Q: The target is a rhodanese-like domain-containing protein from Alphaproteobacteria.

Target sequence: MLEMTAAEAWAHLAQNPDAQLVDVRTRAEWHFVGITNLDDLDRQPILIEWVSADGTANQSFIEDLAAAVSTDTCVLMLCRSGVRSLAAGNAALAAGYKSVINISDGFEGDLDAHQQRGHINGWRFSGLQWRQS

Starting minibinder: SFYGASDEELLERLLNLVPYFIEQYREPGVDLSDEEALRKAGELFIRKAGIDFDSEEKRERFLRIFAEAYRRVKAQ

A: Every structure and outcome here is a computed prediction, with no experiment behind it.

Q: What happens on swapping the binder's glutamate 12 to leucine and phenylalanine 21 to methionine, both in helix 1?

A: Predicted affinity decreases sharply. Glu12 forms a salt bridge with target Arg80, which leucine cannot do, and Phe21 rests against target Phe32. The variant has no reliable placement on the target, and either loss could be responsible.

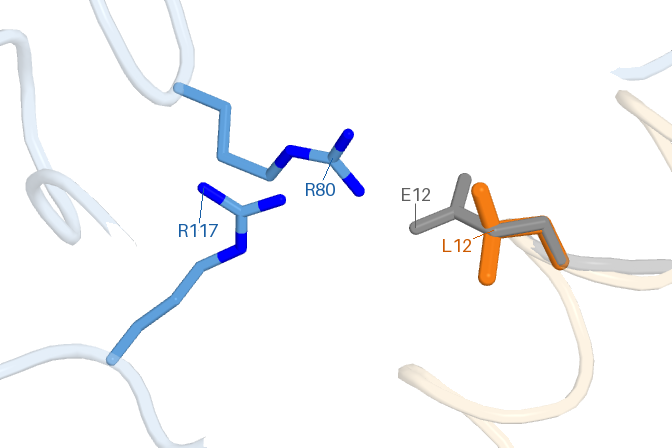
Glutamate 12 to leucine near target Arg80 and Arg117, with the old side chain gray, the new one orange and target residues blue. Each close-up shows one of several predicted models, with close polar atoms joined by dashes; the text counts only contacts that most of the models share.

Q: And glutamate 12 to glutamine, with lysine 48 to leucine in helix 2?

A: Predicted binding is much weaker, with no dependable pose. Glutamine keeps the shape of Glu12 but lacks the charge that pairs with target Arg80. Lys48 only grazes target His31 and Phe32, though its swap may also matter.

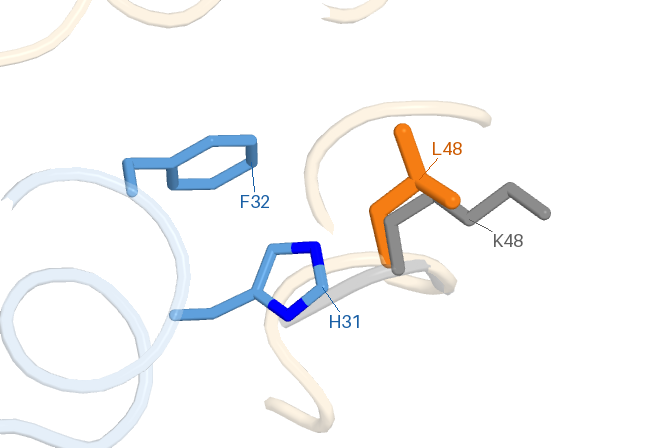
Lysine 48 to leucine beside target His31 and Phe32.

Q: What about leucine 10 to methionine in helix 1 and valine 30 to isoleucine in a loop?

A: This pair is predicted to be beneficial and enters the working design. Leu10 just brushes target Ala53 and Asp54, whereas the longer, flexible Met10 packs against target Asp54 and Gly55. Binder position 30 makes no lasting contact either way, so methionine is the likelier contributor, though it is not tested alone.

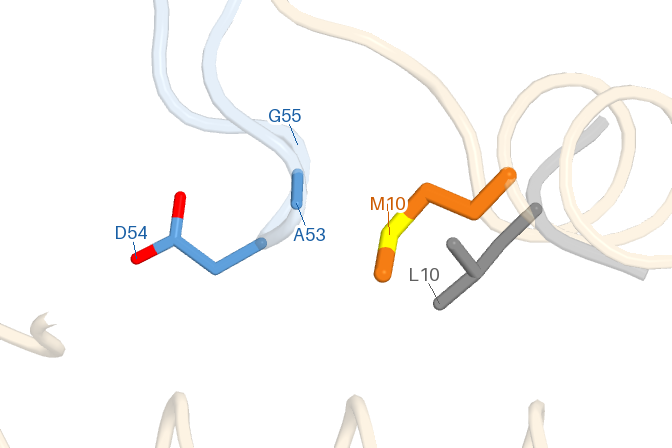
Leucine 10 to methionine by target Ala53, Asp54 and Gly55.

Q: How does that design take phenylalanine 53 to tryptophan in a loop and lysine 58 to glutamate in helix 3?

A: It is predicted to bind far worse. Both original residues lie against target Asp54, and Lys58 also hydrogen-bonds to target Thr56. No trustworthy pose remains; glutamate may repel the aspartate, or tryptophan may be too bulky.

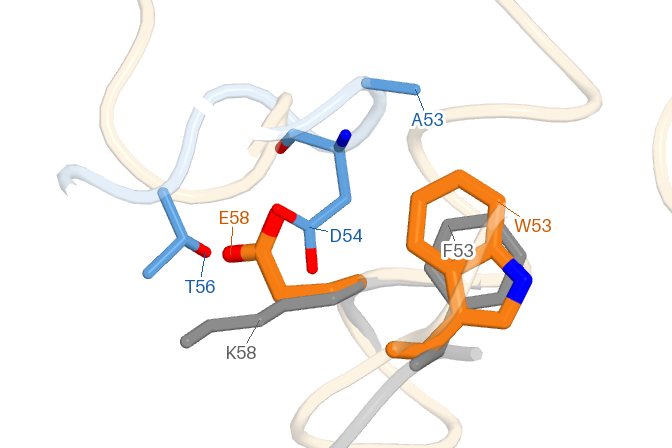
Lysine 58 to glutamate and phenylalanine 53 to tryptophan near target Ala53, Asp54 and Thr56.

Q: Suppose helix 1 gets asparagine 16 to glutamate and glutamine 24 to glutamate?

A: The step is predicted to be strongly deleterious. Asn16 hydrogen-bonds to target Glu108, while Gln24 skims target His31, Phe32 and Ser133. The swaps add negative charge, but without a settled pose their new partners are unknown.

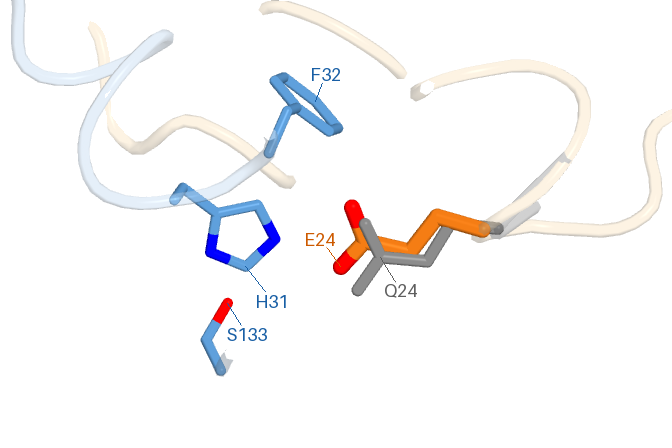
Glutamine 24 to glutamate near target His31, Phe32 and Ser133.

Q: What of serine 1 to glutamine at the binder's tip, with glutamine 24 to methionine?

A: Predicted affinity decreases greatly, and the placement becomes uncertain. Ser1 has no regular target partner and Gln24 only light contacts, which do not explain so large a drop.

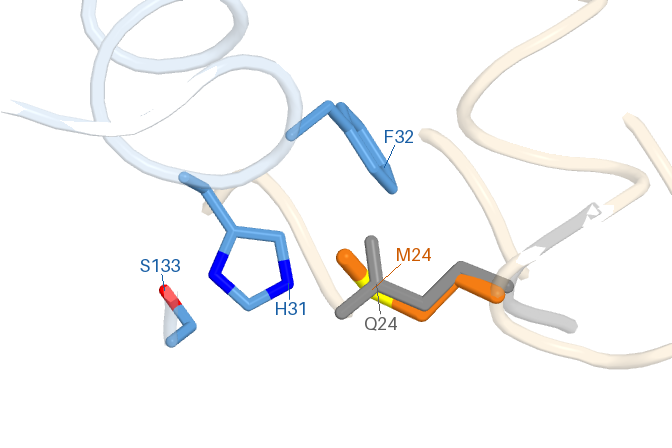
Glutamine 24 to methionine near target His31, Phe32 and Ser133.

Q: And lysine 48 to arginine, aspartate 54 to glutamine in a loop, and arginine 61 to tyrosine in helix 3?

A: Together they are predicted to be very harmful. In the working design, Lys48 has a backbone hydrogen bond with target His31, and Arg61 bonds to the backbone of target Asp54. Removing the binder's own Asp54 should ease repulsion with that target aspartate, yet no convincing pose emerges.

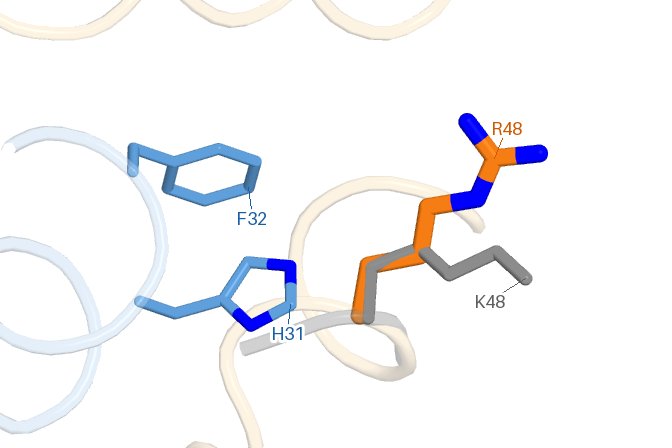
Lysine 48 to arginine beside target His31 and Phe32.

Q: What if arginine 61 to tyrosine comes with tyrosine 25 to arginine in a loop and alanine 49 to methionine in helix 2?

A: Predicted binding is far weaker, with no clear docking position. Tyr25 hydrogen-bonds to target His31 and leans on target Phe32, and Ala49 fits against target Ala28 and Phe32. Methionine might crowd that spot, but losing the Tyr25 ring or the Arg61 bond could also be the cause.

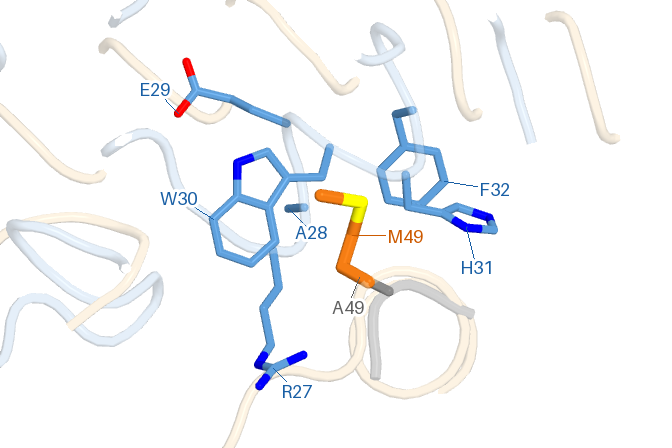
Alanine 49 to methionine by target Ala28, His31 and Phe32.

Q: How about glycine 4 to phenylalanine in the opening loop and glutamine 24 to tyrosine?

A: The variant is predicted to bind much worse. Gly4 makes glancing contact with target Gly55 and Ala57, as Gln24 does around target His31. The rings may not fit, but the pose is too uncertain to tell.

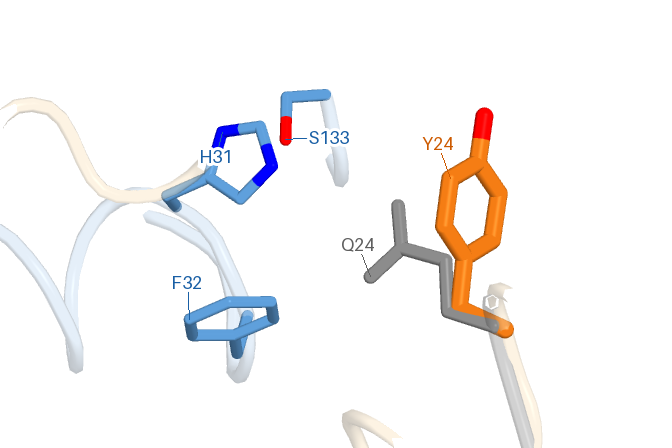
Glutamine 24 to tyrosine near target His31, Phe32 and Ser133.

Q: What does pairing serine 1 to glutamine with lysine 48 to leucine do?

A: Predicted affinity decreases steeply, leaving no credible pose. Ser1 has no stable contact to lose, so suspicion falls on Leu48, whose branched side chain may fit poorly by target His31. That remains an inference.

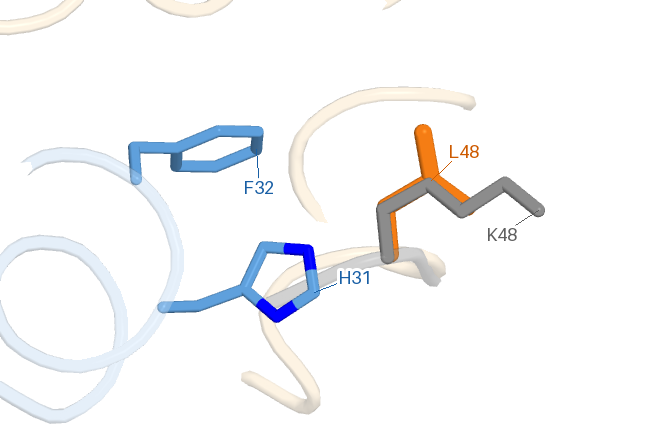
Lysine 48 to leucine beside target His31 and Phe32.

Q: And arginine 13 to isoleucine in helix 1, with phenylalanine 53 to glutamate?

A: This is predicted to be highly deleterious, and the binder finds no definite position. Removing Arg13 should relieve repulsion with target Arg84. However, Glu53 replaces a ring lying against target Asp54 with a like charge, which may outweigh that relief.

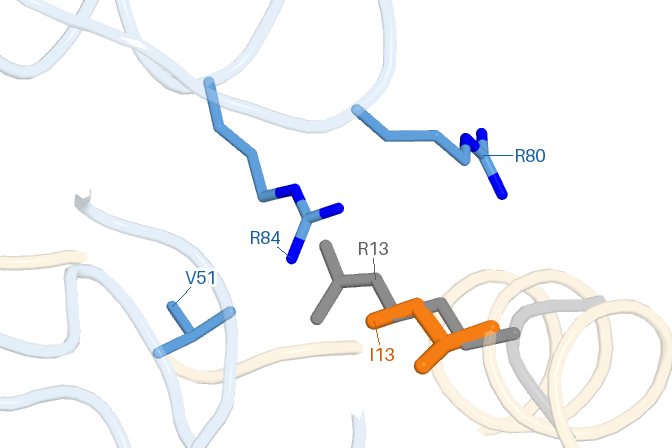
Arginine 13 to isoleucine near target Val51, Arg80 and Arg84.

Q: What about combining glutamine 24 to tyrosine, lysine 48 to leucine and phenylalanine 53 to tyrosine?

A: Predicted binding is much weaker. The swaps disturb both the binder's contacts around target His31 and its packing on target Asp54. With no reliable pose, their effects cannot be separated.

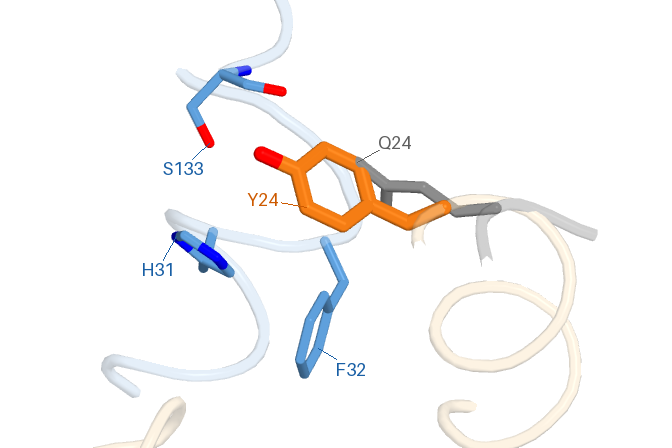
Glutamine 24 to tyrosine near target His31, Phe32 and Ser133.

Q: Suppose arginine 13 to proline joins asparagine 16 to glutamate and glutamine 24 to glutamate?

A: Predicted affinity increases, and the working design takes all three. Pro13 has no lasting target contact, but the repulsion with target Arg84 is gone. Glu16 trades the hydrogen bond to target Glu108 for salt bridges with target Arg80 and Arg117, despite staying near that glutamate's like charge. Glu24 hydrogen-bonds to target His31 and packs against target Phe32. Elsewhere, binder Tyr3 gains contact with target Val51, while binder Ala5 loses its backbone bond to target Gly55.

The same two glutamates fare badly with Arg13 present, so the proline swap makes the difference in this setting. It may work by removing positive charge or by reshaping the helix.

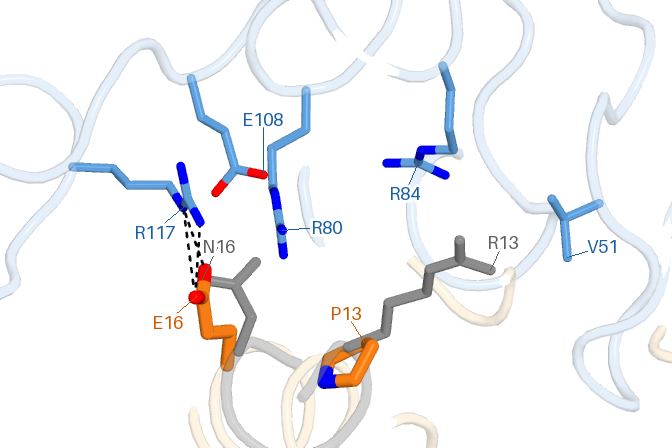
Asparagine 16 to glutamate and arginine 13 to proline near target Arg80, Arg84, Glu108 and Arg117.

Q: What follows from arginine 26 to proline in a loop and lysine 48 to alanine?

A: The pair is predicted to be helpful, and both swaps are kept. Lys48 by now packs against target His31; Ala48 retains that contact, makes a backbone hydrogen bond to it and also meets target Phe32. A small side chain may allow a closer approach. Binder position 26 stays out of steady contact, though proline could contribute by stiffening the loop.

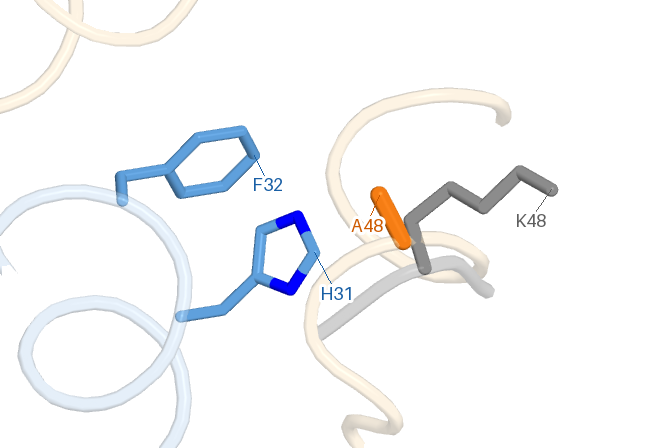
Lysine 48 to alanine beside target His31 and Phe32.

Q: And tyrosine 20 to leucine, phenylalanine 21 to methionine and glutamate 24 to valine, all in helix 1?

A: The result is predicted to bind far worse, with no dependable pose. All three original residues touch target Phe32. Tyr20 also packs against target Val33 and hydrogen-bonds to target Glu108 and Arg124, while Glu24 bonds to target His31. The replacements offer neither aromatic rings nor those polar groups.

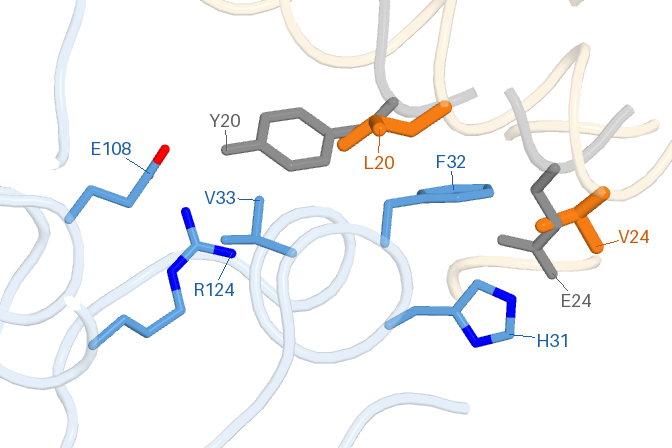
Tyrosine 20 to leucine and glutamate 24 to valine near target His31, Phe32, Val33, Glu108 and Arg124.

Q: What about tyrosine 20 to lysine, with phenylalanine 62 to tyrosine in helix 3?

A: This step is predicted to be very harmful. The binder shifts, and neither new residue holds a target contact, so Tyr20's network and Phe62's packing on target Ala53 vanish. Binder Glu24 and Tyr25 leave target Phe32, and binder Lys58 loses its salt bridge to target Asp54. Tyr20 looks like an anchor, although it is never swapped alone.

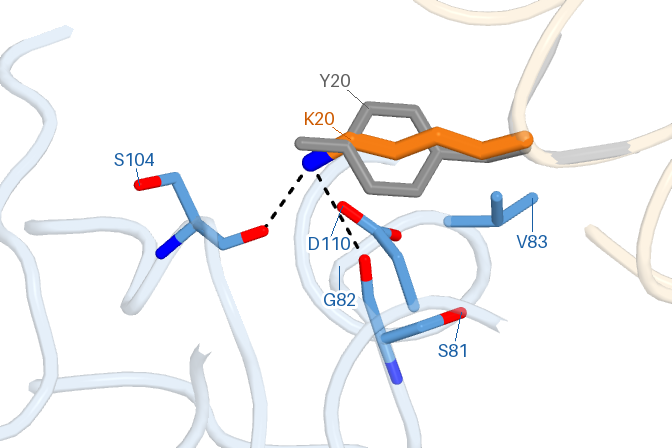
Tyrosine 20 to lysine, with target Ser81, Gly82, Val83, Ser104 and Asp110.

Q: Which design is best overall?

A: The working design with Met10, Pro13, Glu16, Glu24, Pro26, Ile30 and Ala48. It is predicted to bind far better than the start, with a confidently modelled interface.

Its sequence: SFYGASDEEMLEPLLELVPYFIEEYPEPGIDLSDEEALRKAGELFIRAAGIDFDSEEKRERFLRIFAEAYRRVKAQ

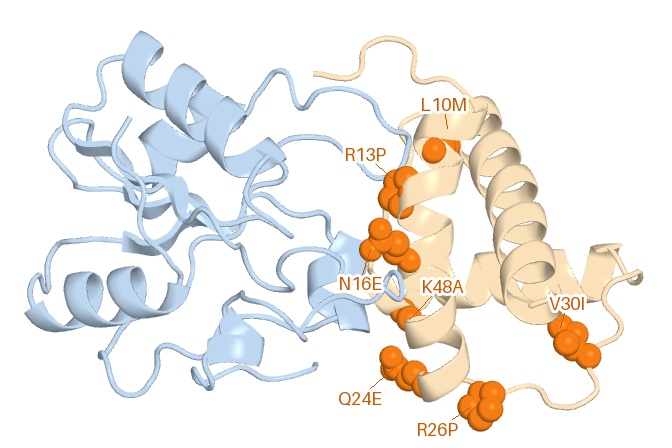
The final complex, with the target pale blue, the binder pale orange and side chains that differ from the start as orange spheres.

Q: What does this target want from a binder?

A: The predictions favor hydrophobic cover for target Ala28, Phe32 and Val33, supplied by binder Leu17, Tyr20, Phe21, Tyr25 and Phe45, with small alanines at 48 and 49. Tyr20 adds hydrogen bonds to target Glu108 and Arg124, and Glu24 one to target His31. Target Arg80 and Arg117 suit an acid at binder position 16, favored together with proline in place of Arg13. Along the target loop from Val51 to Gly55, the favored design packs with Phe2, Ala5, Met10, Ile51 and Phe62, and pairs Lys58 with target Asp54.

The predictions disfavor variants that remove the rings at binder positions 20, 21 or 25, neutralize Glu12, put leucine or arginine at 48, enlarge Ala49, or add acids at 53 or 58. These swaps all come in combinations, so each individual warning is tentative.